# Mutating a nanobody against a Burkholderiales pathogenicity locus protein

The site on this target, a pathogenicity locus protein from Burkholderiales (possibly a single domain of it), posed a problem of mixed chemistry. Its largely helical surface placed arginines and a glutamate among nonpolar side chains and exposed backbone, so a binder had to cover hydrophobic groups without stranding charged ones. All structures and outcomes here came from computation, and no affinity was measured.

Target sequence: MPDLMSHASSTASPRFADAERRHLLKTPGLGPIVIERLEAAGISSMATLHRLGVETVVCALCTPGTNLAWRNRRNALQQALTSYLHRSGA

Starting nanobody: QVQLQESGGGLVQAGGSLRLSCAASGTDISINDMGWYRQAPGKQREWVAGILSDGHTVYADFVKGRFTISRDNAKNTVFLQMNSLKPEDTAVYYCNRIDKGRGTGAGPWGKGTQVTVSS

Structure prediction before any mutation:
């Protein structure tokens, strides 16, 4: 039985912790559907989002074909990350 | 100096599978966040999947469970198993270190490996 989850238990597809989910939802432009898409991509913590960088994360969420929605998504994610790091003292 | 050598591409029919390999030298993949990227003609290079140094994996939305990134730290090699391939997956595939500051890989880039999916 090849187990695609055999890399490590950290690859289990958890959800954002409640506090981090609430933080994301406070940011204009980030709603439940965006959060679900992040989780589906394997991005379920602000630490992972920070390590990947907003530019990589936006590419994970974009459908083919760039438009102004890409820029708005990038700005929203950057705002959320910046405010998160302020609160955590990072 | 960092060198990346991608291999495993080829011509495959829609629905088929390929396994890509990326042999790295000059950098230790076990302590880096590594990614696969692709570039189709006339398009910008786009991120496909990542494997973080702790082994956690992440995927672009368009992958939809079809690809799996993995690595073998002893061989300093990163892999991309590609299943259920579609014509829109046709591109040159590259590996690189993820650079959180740019949204694209850190560079330098290898030559890539061509994946061509016919309908």
């Amino acid at each position: 039985m090849p187990d695609l989850m055999s890399h490590a238990s950290s690859t289990a597809s958890p959800r954002f912790a409640d506090a981090e989910r609430r933080h994301l939802l406070k940011t204009p432009g980030l709603g439940p559907i965006v959060i679900e898409r992040l989780e589906a991509a394997g991005i379920s913590s602000m630490a992972t989002l920070h390590r990947l960088g907003v530019e990589t994360v936006v590419c994970a969420l974009c459908t083919p074909g760039t438009n102004l929605a890409w820029r708005n998504r990038r700005n929203a994610l950057q705002q959320a990350l910046t405010s998160y790091l302020h609160r955590s003292g990072a | 100096q960092v060198q990346l050598q991608e291999s495993g591409g080829g011509l495959v029919q829609a629905g088929g599978s390929l396994r890509l390999s990326c042999a790295a030298s000059g950098t230790d993949i076990s302590i880096n966040d590594m990614g696969w990227y692709r570039q189709a003609p006339g398009k910008q290079r786009e991120w496909v999947a990542g494997i973080l140094s702790d082994g956690h994996t992440v995927y672009a939305d368009f992958v939809k469970g079809r690809f799996t990134i993995s690595r073998d730290n002893a061989k300093n090699t990163v892999f991309l198993q590609m299943n259920s391939l579609k014509p829109e997956d046709t591109a040159v595939y590259y590996c690189n270190r993820i650079d959180k500051g740019r949204g694209t890989g850190a560079g330098p880039w290898g030559k890539g490996t061509q994946v061509t999916v016919s309908s």

Residues are numbered sequentially along each chain, not by an antibody scheme. Target residues are marked as such, and all others belong to the nanobody. Each mutant was made from the running best, initially the starting nanobody, and compared with it.

1. L52W enlarged Leu52 in CDR2, which lay against target Arg51. The mutation was predicted to be severely damaging, and the starting nanobody remained the running best. No reliable binding pose emerged, possibly because the indole ring was too bulky for the space.

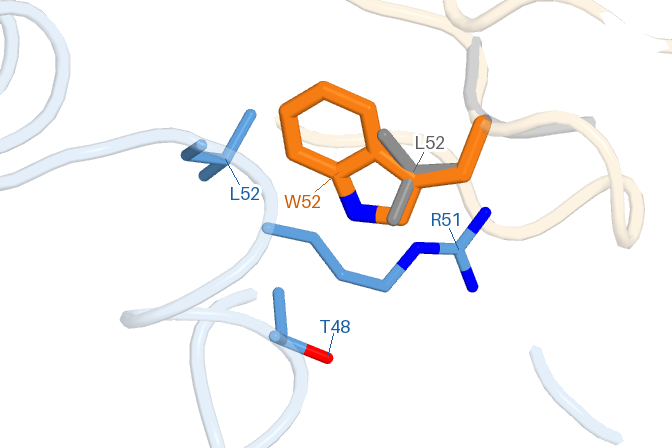
L52W superimposed on the earlier pose near target Thr48, Arg51 and Leu52, with the old side chain gray, the new one orange and target residues blue. Each close-up shows one of several predicted models, with close polar atoms joined by dashes; the text goes by what most predictions agree on, which may be fewer bonds.

2. L52E put a carboxylate in place of the same leucine beside target Arg51. Predicted binding diminished sharply, and the mutant was discarded. The model could not place it with confidence. Although glutamate can pair with arginine, this position may have needed nonpolar contact more than a complementary charge.

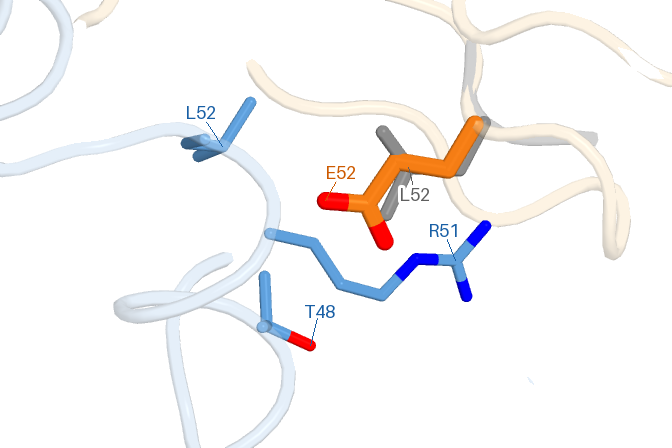
L52E superimposed on the earlier pose, with target Thr48, Arg51 and Leu52.

3. L52I changed the branching of the side chain against target Arg51, while R102Y replaced a CDR3 arginine that grazed target Glu55. By the model, this mutant was less likely to bind, and it was dropped. Its pose was uncertain. Isoleucine branches closer to the backbone and may have fitted poorly, but the tyrosine could also have been responsible.

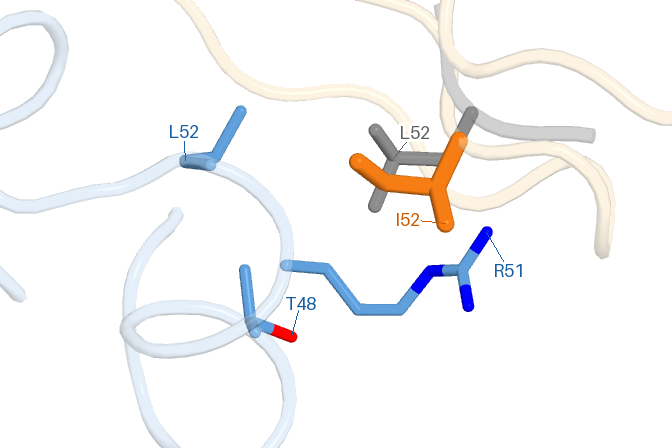
L52I with target Thr48, Arg51 and Leu52.

4. S53T and H56N altered CDR2, where Ser53 hydrogen-bonded to target Arg51 and His56 to the backbone of target Gly42. The pair was predicted to be tolerated but offered no clear gain and was not kept. Thr53, retaining a hydroxyl, preserved its bond, whereas Asn56 only brushed target Thr48. The histidine's bond therefore appeared dispensable.

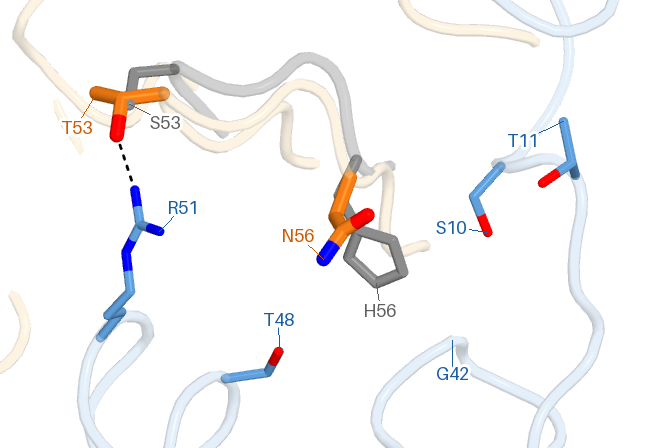
S53T and H56N with target Ser10, Thr11, Gly42, Thr48 and Arg51.

5. L52H set an imidazole where leucine had met target Arg51, and G55A added a methyl group to a CDR2 position without steady target contact. Together they were predicted to destabilize the complex greatly and were rejected. No dependable pose was found. A polar ring may have been a poor substitute for leucine, although an effect of alanine on the loop could not be excluded.

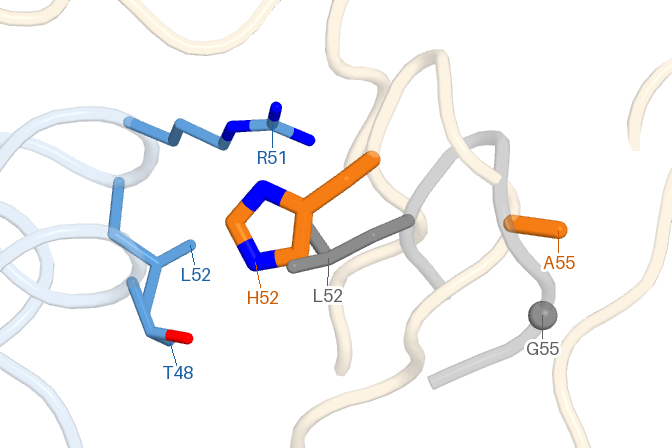
L52H and G55A with target Thr48, Arg51 and Leu52.

6. V58R replaced a CDR2 valine resting on target Gly42 and Leu52, and G103E replaced a CDR3 glycine in marginal contact with target Glu55 and Thr56. The mutant was far less likely to bind, by the model, and was set aside. Its placement was unresolved. Either charge could have been at fault, since arginine entered a nonpolar contact and glutamate approached another acid.

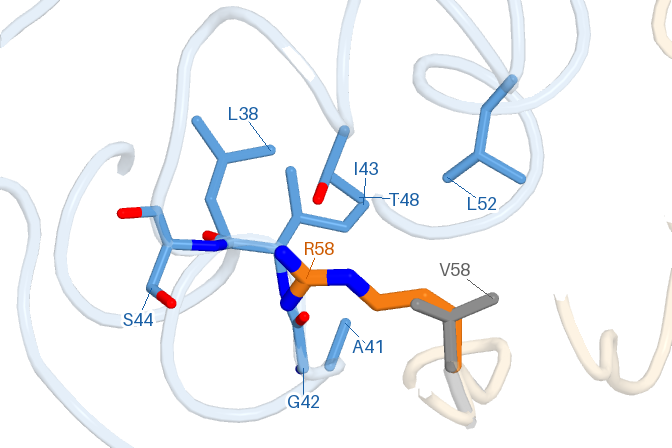
V58R superimposed on the earlier pose, with target Leu38, Ala41, Gly42, Ile43, Ser44, Thr48 and Leu52.

7. D54L and Y59L changed CDR2 residues that formed, respectively, a salt bridge with target Arg51 and a backbone-to-backbone hydrogen bond with target Ala41. A large loss of binding was predicted, so neither was retained. The model gave no trustworthy pose. Leucine could still make the backbone bond but not the salt bridge, which cast suspicion on D54L without ruling out the loss of the aromatic ring.

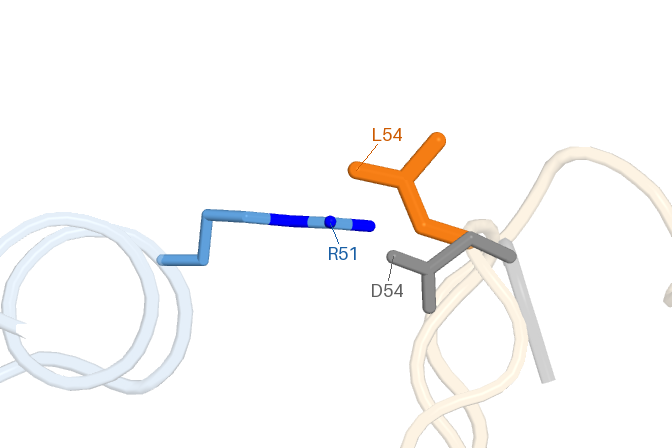
D54L superimposed on the earlier pose, with target Arg51.

8. G55N gave a side chain to Gly55, which had no persistent contact with the target. The mutation was predicted to be neutral, leaving the running best unchanged. Asn55 made no lasting contact either and probably had little influence on the interface.

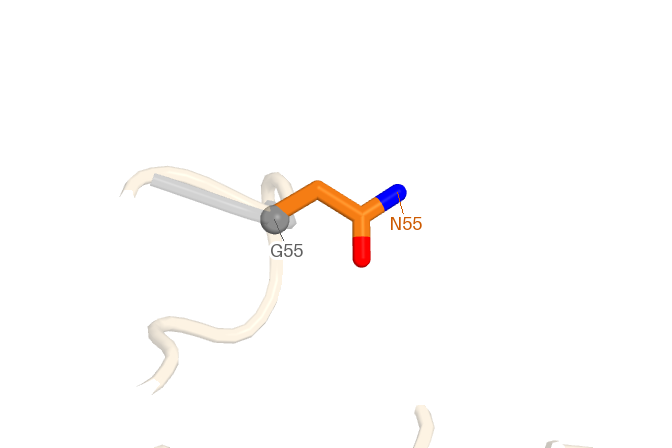
G55N, with no target residue close enough to be drawn.

9. D33Q neutralized a CDR1 aspartate salt-bridged to target Arg51, and T57A shortened a CDR2 threonine that skimmed target Ala41 and Gly42. The combination was predicted to be advantageous and became the running best. Gln33 lay against target Arg51, while Ala57 kept the same faint contacts. Framework Trp47 gained packing on target Cys59, Leu52 on target Leu52, and Val58 on target Ile43, although framework Asp61 lost its backbone bond to target Ala60. Broader nonpolar contact may have outweighed the lost polar interactions, but neither mutation could be credited alone.

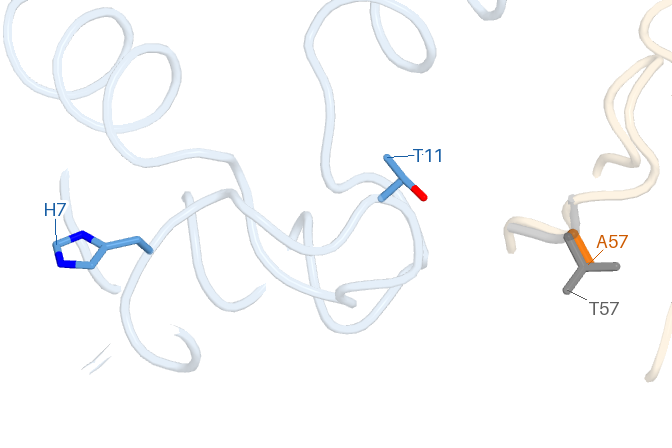
T57A with target His7 and Thr11.

10. Y59F removed the hydroxyl from the residue whose backbone bonded to target Ala41, and G103Y added a ring where glycine had scarcely reached target Glu55 and Thr56. These mutations were predicted to boost binding, and both were carried forward. Phe59 kept the backbone bond, Tyr103 packed against target Glu55, Cys59, Pro64 and Trp70, and Lys100 gained contact with target Gly53. Aromatic coverage of a largely nonpolar patch was the likeliest explanation, though G103Y was not tested alone.

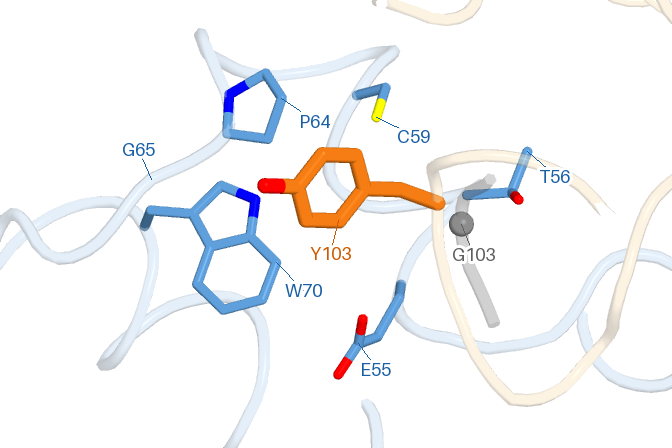
G103Y with target Glu55, Thr56, Cys59, Pro64, Gly65 and Trp70.

11. K100T shortened a CDR3 lysine lying against target His50, Arg51 and Gly53, while R102K replaced the arginine that lightly touched target Glu55 and Thr56. The model predicted destabilization of the complex, and the mutant was dropped. Thr100 packed only on target Gly53, Lys102 remained peripheral, and Leu52 lost contact with target Arg51. The shorter reach at position 100 seemed the more probable cause.

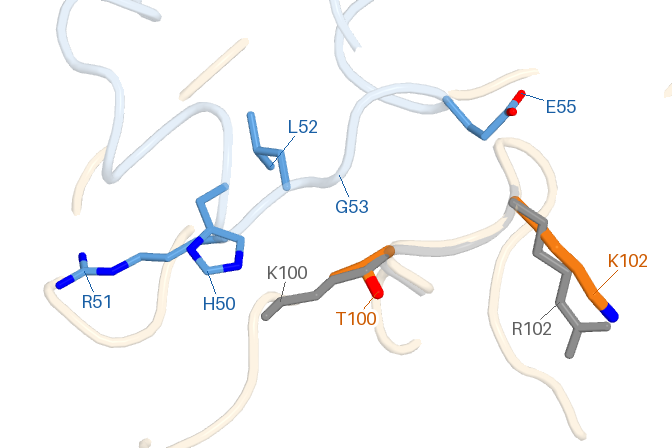
K100T and R102K with target His50, Arg51, Leu52, Gly53 and Glu55.

12. D99Y replaced a CDR3 aspartate in slight contact with target Leu52 and Thr56. It was predicted to be tolerated, without enough benefit to be adopted. Tyr99 only grazed target Leu52. Arg102 gained a salt bridge and Tyr103 a backbone hydrogen bond, both with target Glu55, while Leu52 lost its packing and Asp54 its salt bridge at target Arg51. These changes may have offset each other.

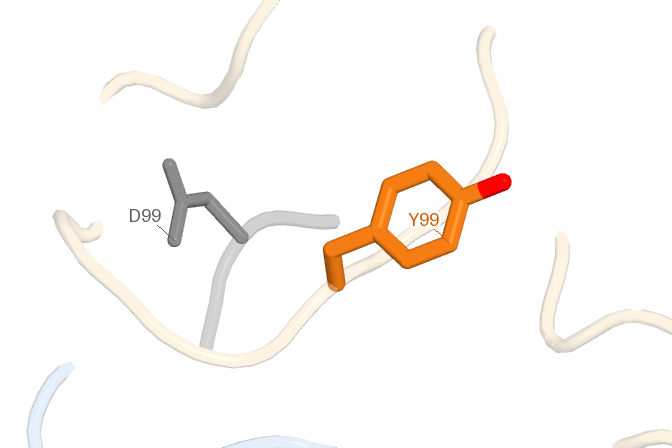
D99Y, with no target residue near enough to be shown.

13. D54N neutralized the aspartate paired with target Arg51, and R102D reversed the charge at the fringe of target Glu55 and Thr56. The mutant was predicted to be heavily damaging and was rejected. No credible pose was obtained. Both a lost attraction and a new repulsion from target Glu55 were plausible, and mutant 12 had shown that the salt bridge could lapse without a predicted penalty.

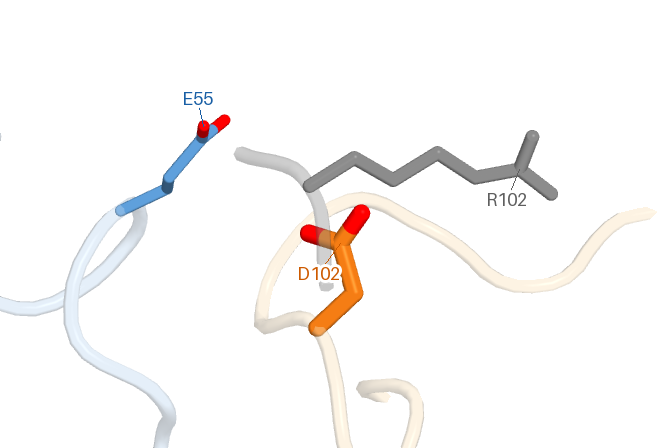
R102D superimposed on the earlier pose, with target Glu55.

14. K100A cut back the lysine that packed on target His50, Arg51 and Gly53. This was predicted to diminish binding substantially, and the lysine was retained. Ala100 made only glancing contact with target residues His50 through Gly53, and Leu52 again lost its packing on target Arg51. Together with mutant 11, this suggested that a long side chain was needed here.

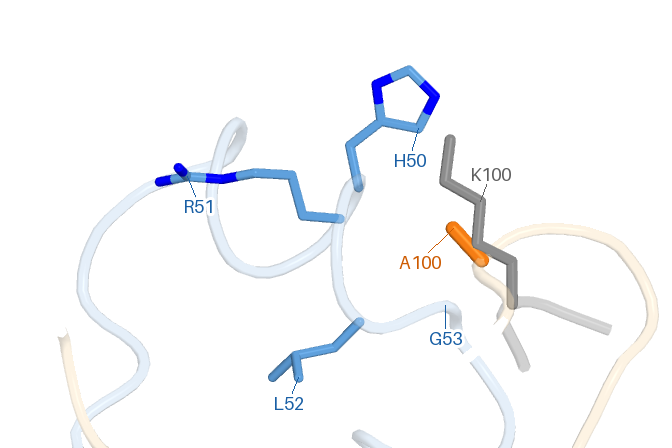
K100A with target His50, Arg51, Leu52 and Gly53.

15. A57L enlarged the alanine at the edge of target Ala41 and Gly42. By the model, binding became much less likely, and Ala57 stayed. Leu57 made the same faint contacts, Asp61 regained its backbone bond to target Ala60, and Gln33 lost contact with target Arg51. The added bulk may have shifted CDR2, but these changes did not account for so large an effect.

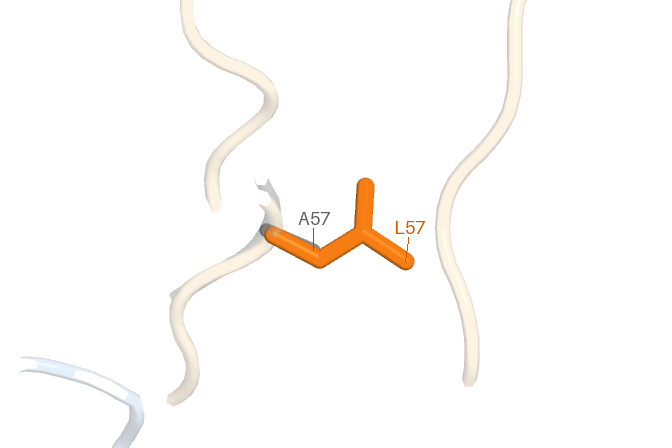
A57L, with no target residue within drawing range.

16. G101R placed arginine at a CDR3 glycine that just reached target Glu55. The mutation was predicted to stabilize the complex and joined the running best. Arg101 itself barely met target Glu55, but backbone hydrogen bonds formed from Asp61 to target Ala60 and from Tyr103 to target Glu55. Lys100 gave up its packing on target Arg51 and Gly53. The benefit may have been indirect, through a less flexible loop or a favorable charge near the glutamate.

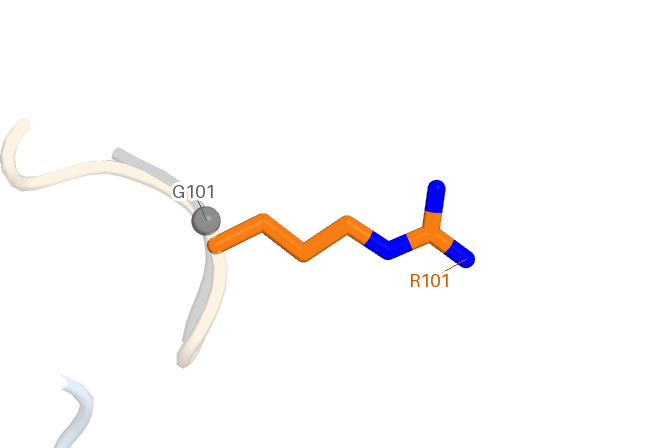
G101R, with no target residue close enough to appear.

17. L52G removed the side chain that now packed on target Thr48, Arg51 and Leu52, while F59Y restored the hydroxyl on the residue backbone-bonded to target Ala41. A steep fall in binding was predicted, and the mutant was discarded. It had no well-defined pose. Because Tyr59 had been compatible with earlier complexes, the loss of leucine's packing was the likelier cause.

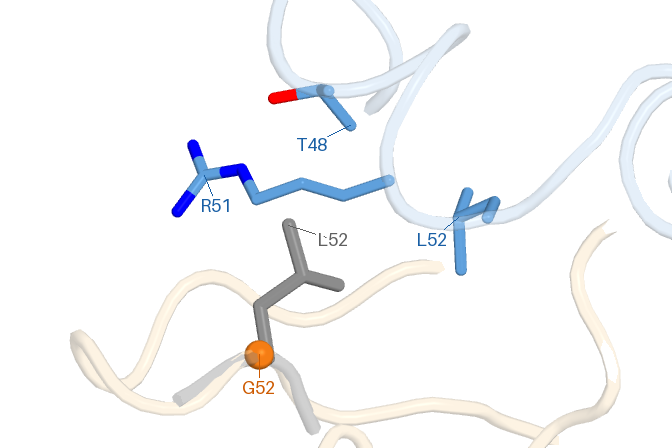
L52G superimposed on the earlier pose, with target Thr48, Arg51 and Leu52.

Mutant 16 was the best design overall, carrying D33Q, T57A, Y59F, G101R and G103Y. Its interface was modelled with confidence, and it was predicted to be far more likely to bind than the starting nanobody.

Final nanobody: QVQLQESGGGLVQAGGSLRLSCAASGTDISINQMGWYRQAPGKQREWVAGILSDGHAVFADFVKGRFTISRDNAKNTVFLQMNSLKPEDTAVYYCNRIDKRRYTGAGPWGKGTQVTVSS

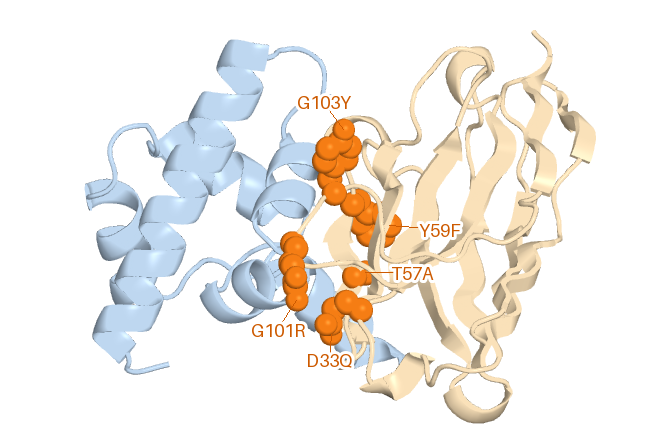
The final complex, with the target pale blue, the nanobody pale orange and side chains that differ from the start shown as orange spheres.

The predictions favored a nonpolar core of Trp47, Leu52, Val58 and Ile98, which together covered target Ile43, Leu52, Thr56, Cys59 and Ala60. The nanobody's Leu52 appeared especially sensitive, as every mutant that replaced it fared worse. Tyr103 extended this core with an aromatic ring against target Pro64 and Trp70, although its benefit was seen only alongside Y59F.

Among the polar contacts, the predictions favored an acid at position 54 and accepted a neutral glutamine at 33, both facing target Arg51. They also favored a long lysine at 100, which ended up hydrogen-bonded to target His50, and arginine over glycine at 101. Asp61 paired with target Arg37, and the backbones of Phe59 and Asp61 bonded to target Ala41 and Ala60. Positions 53, 55, 56 and 99 accepted some variation.

The predictions argued against bulk or charge at position 52, a large side chain at 57 and a short one at 100. Less certainly, because the evidence came from paired mutations, they also disfavored a charge at 58 and acidic residues at 102 or 103, near target Glu55.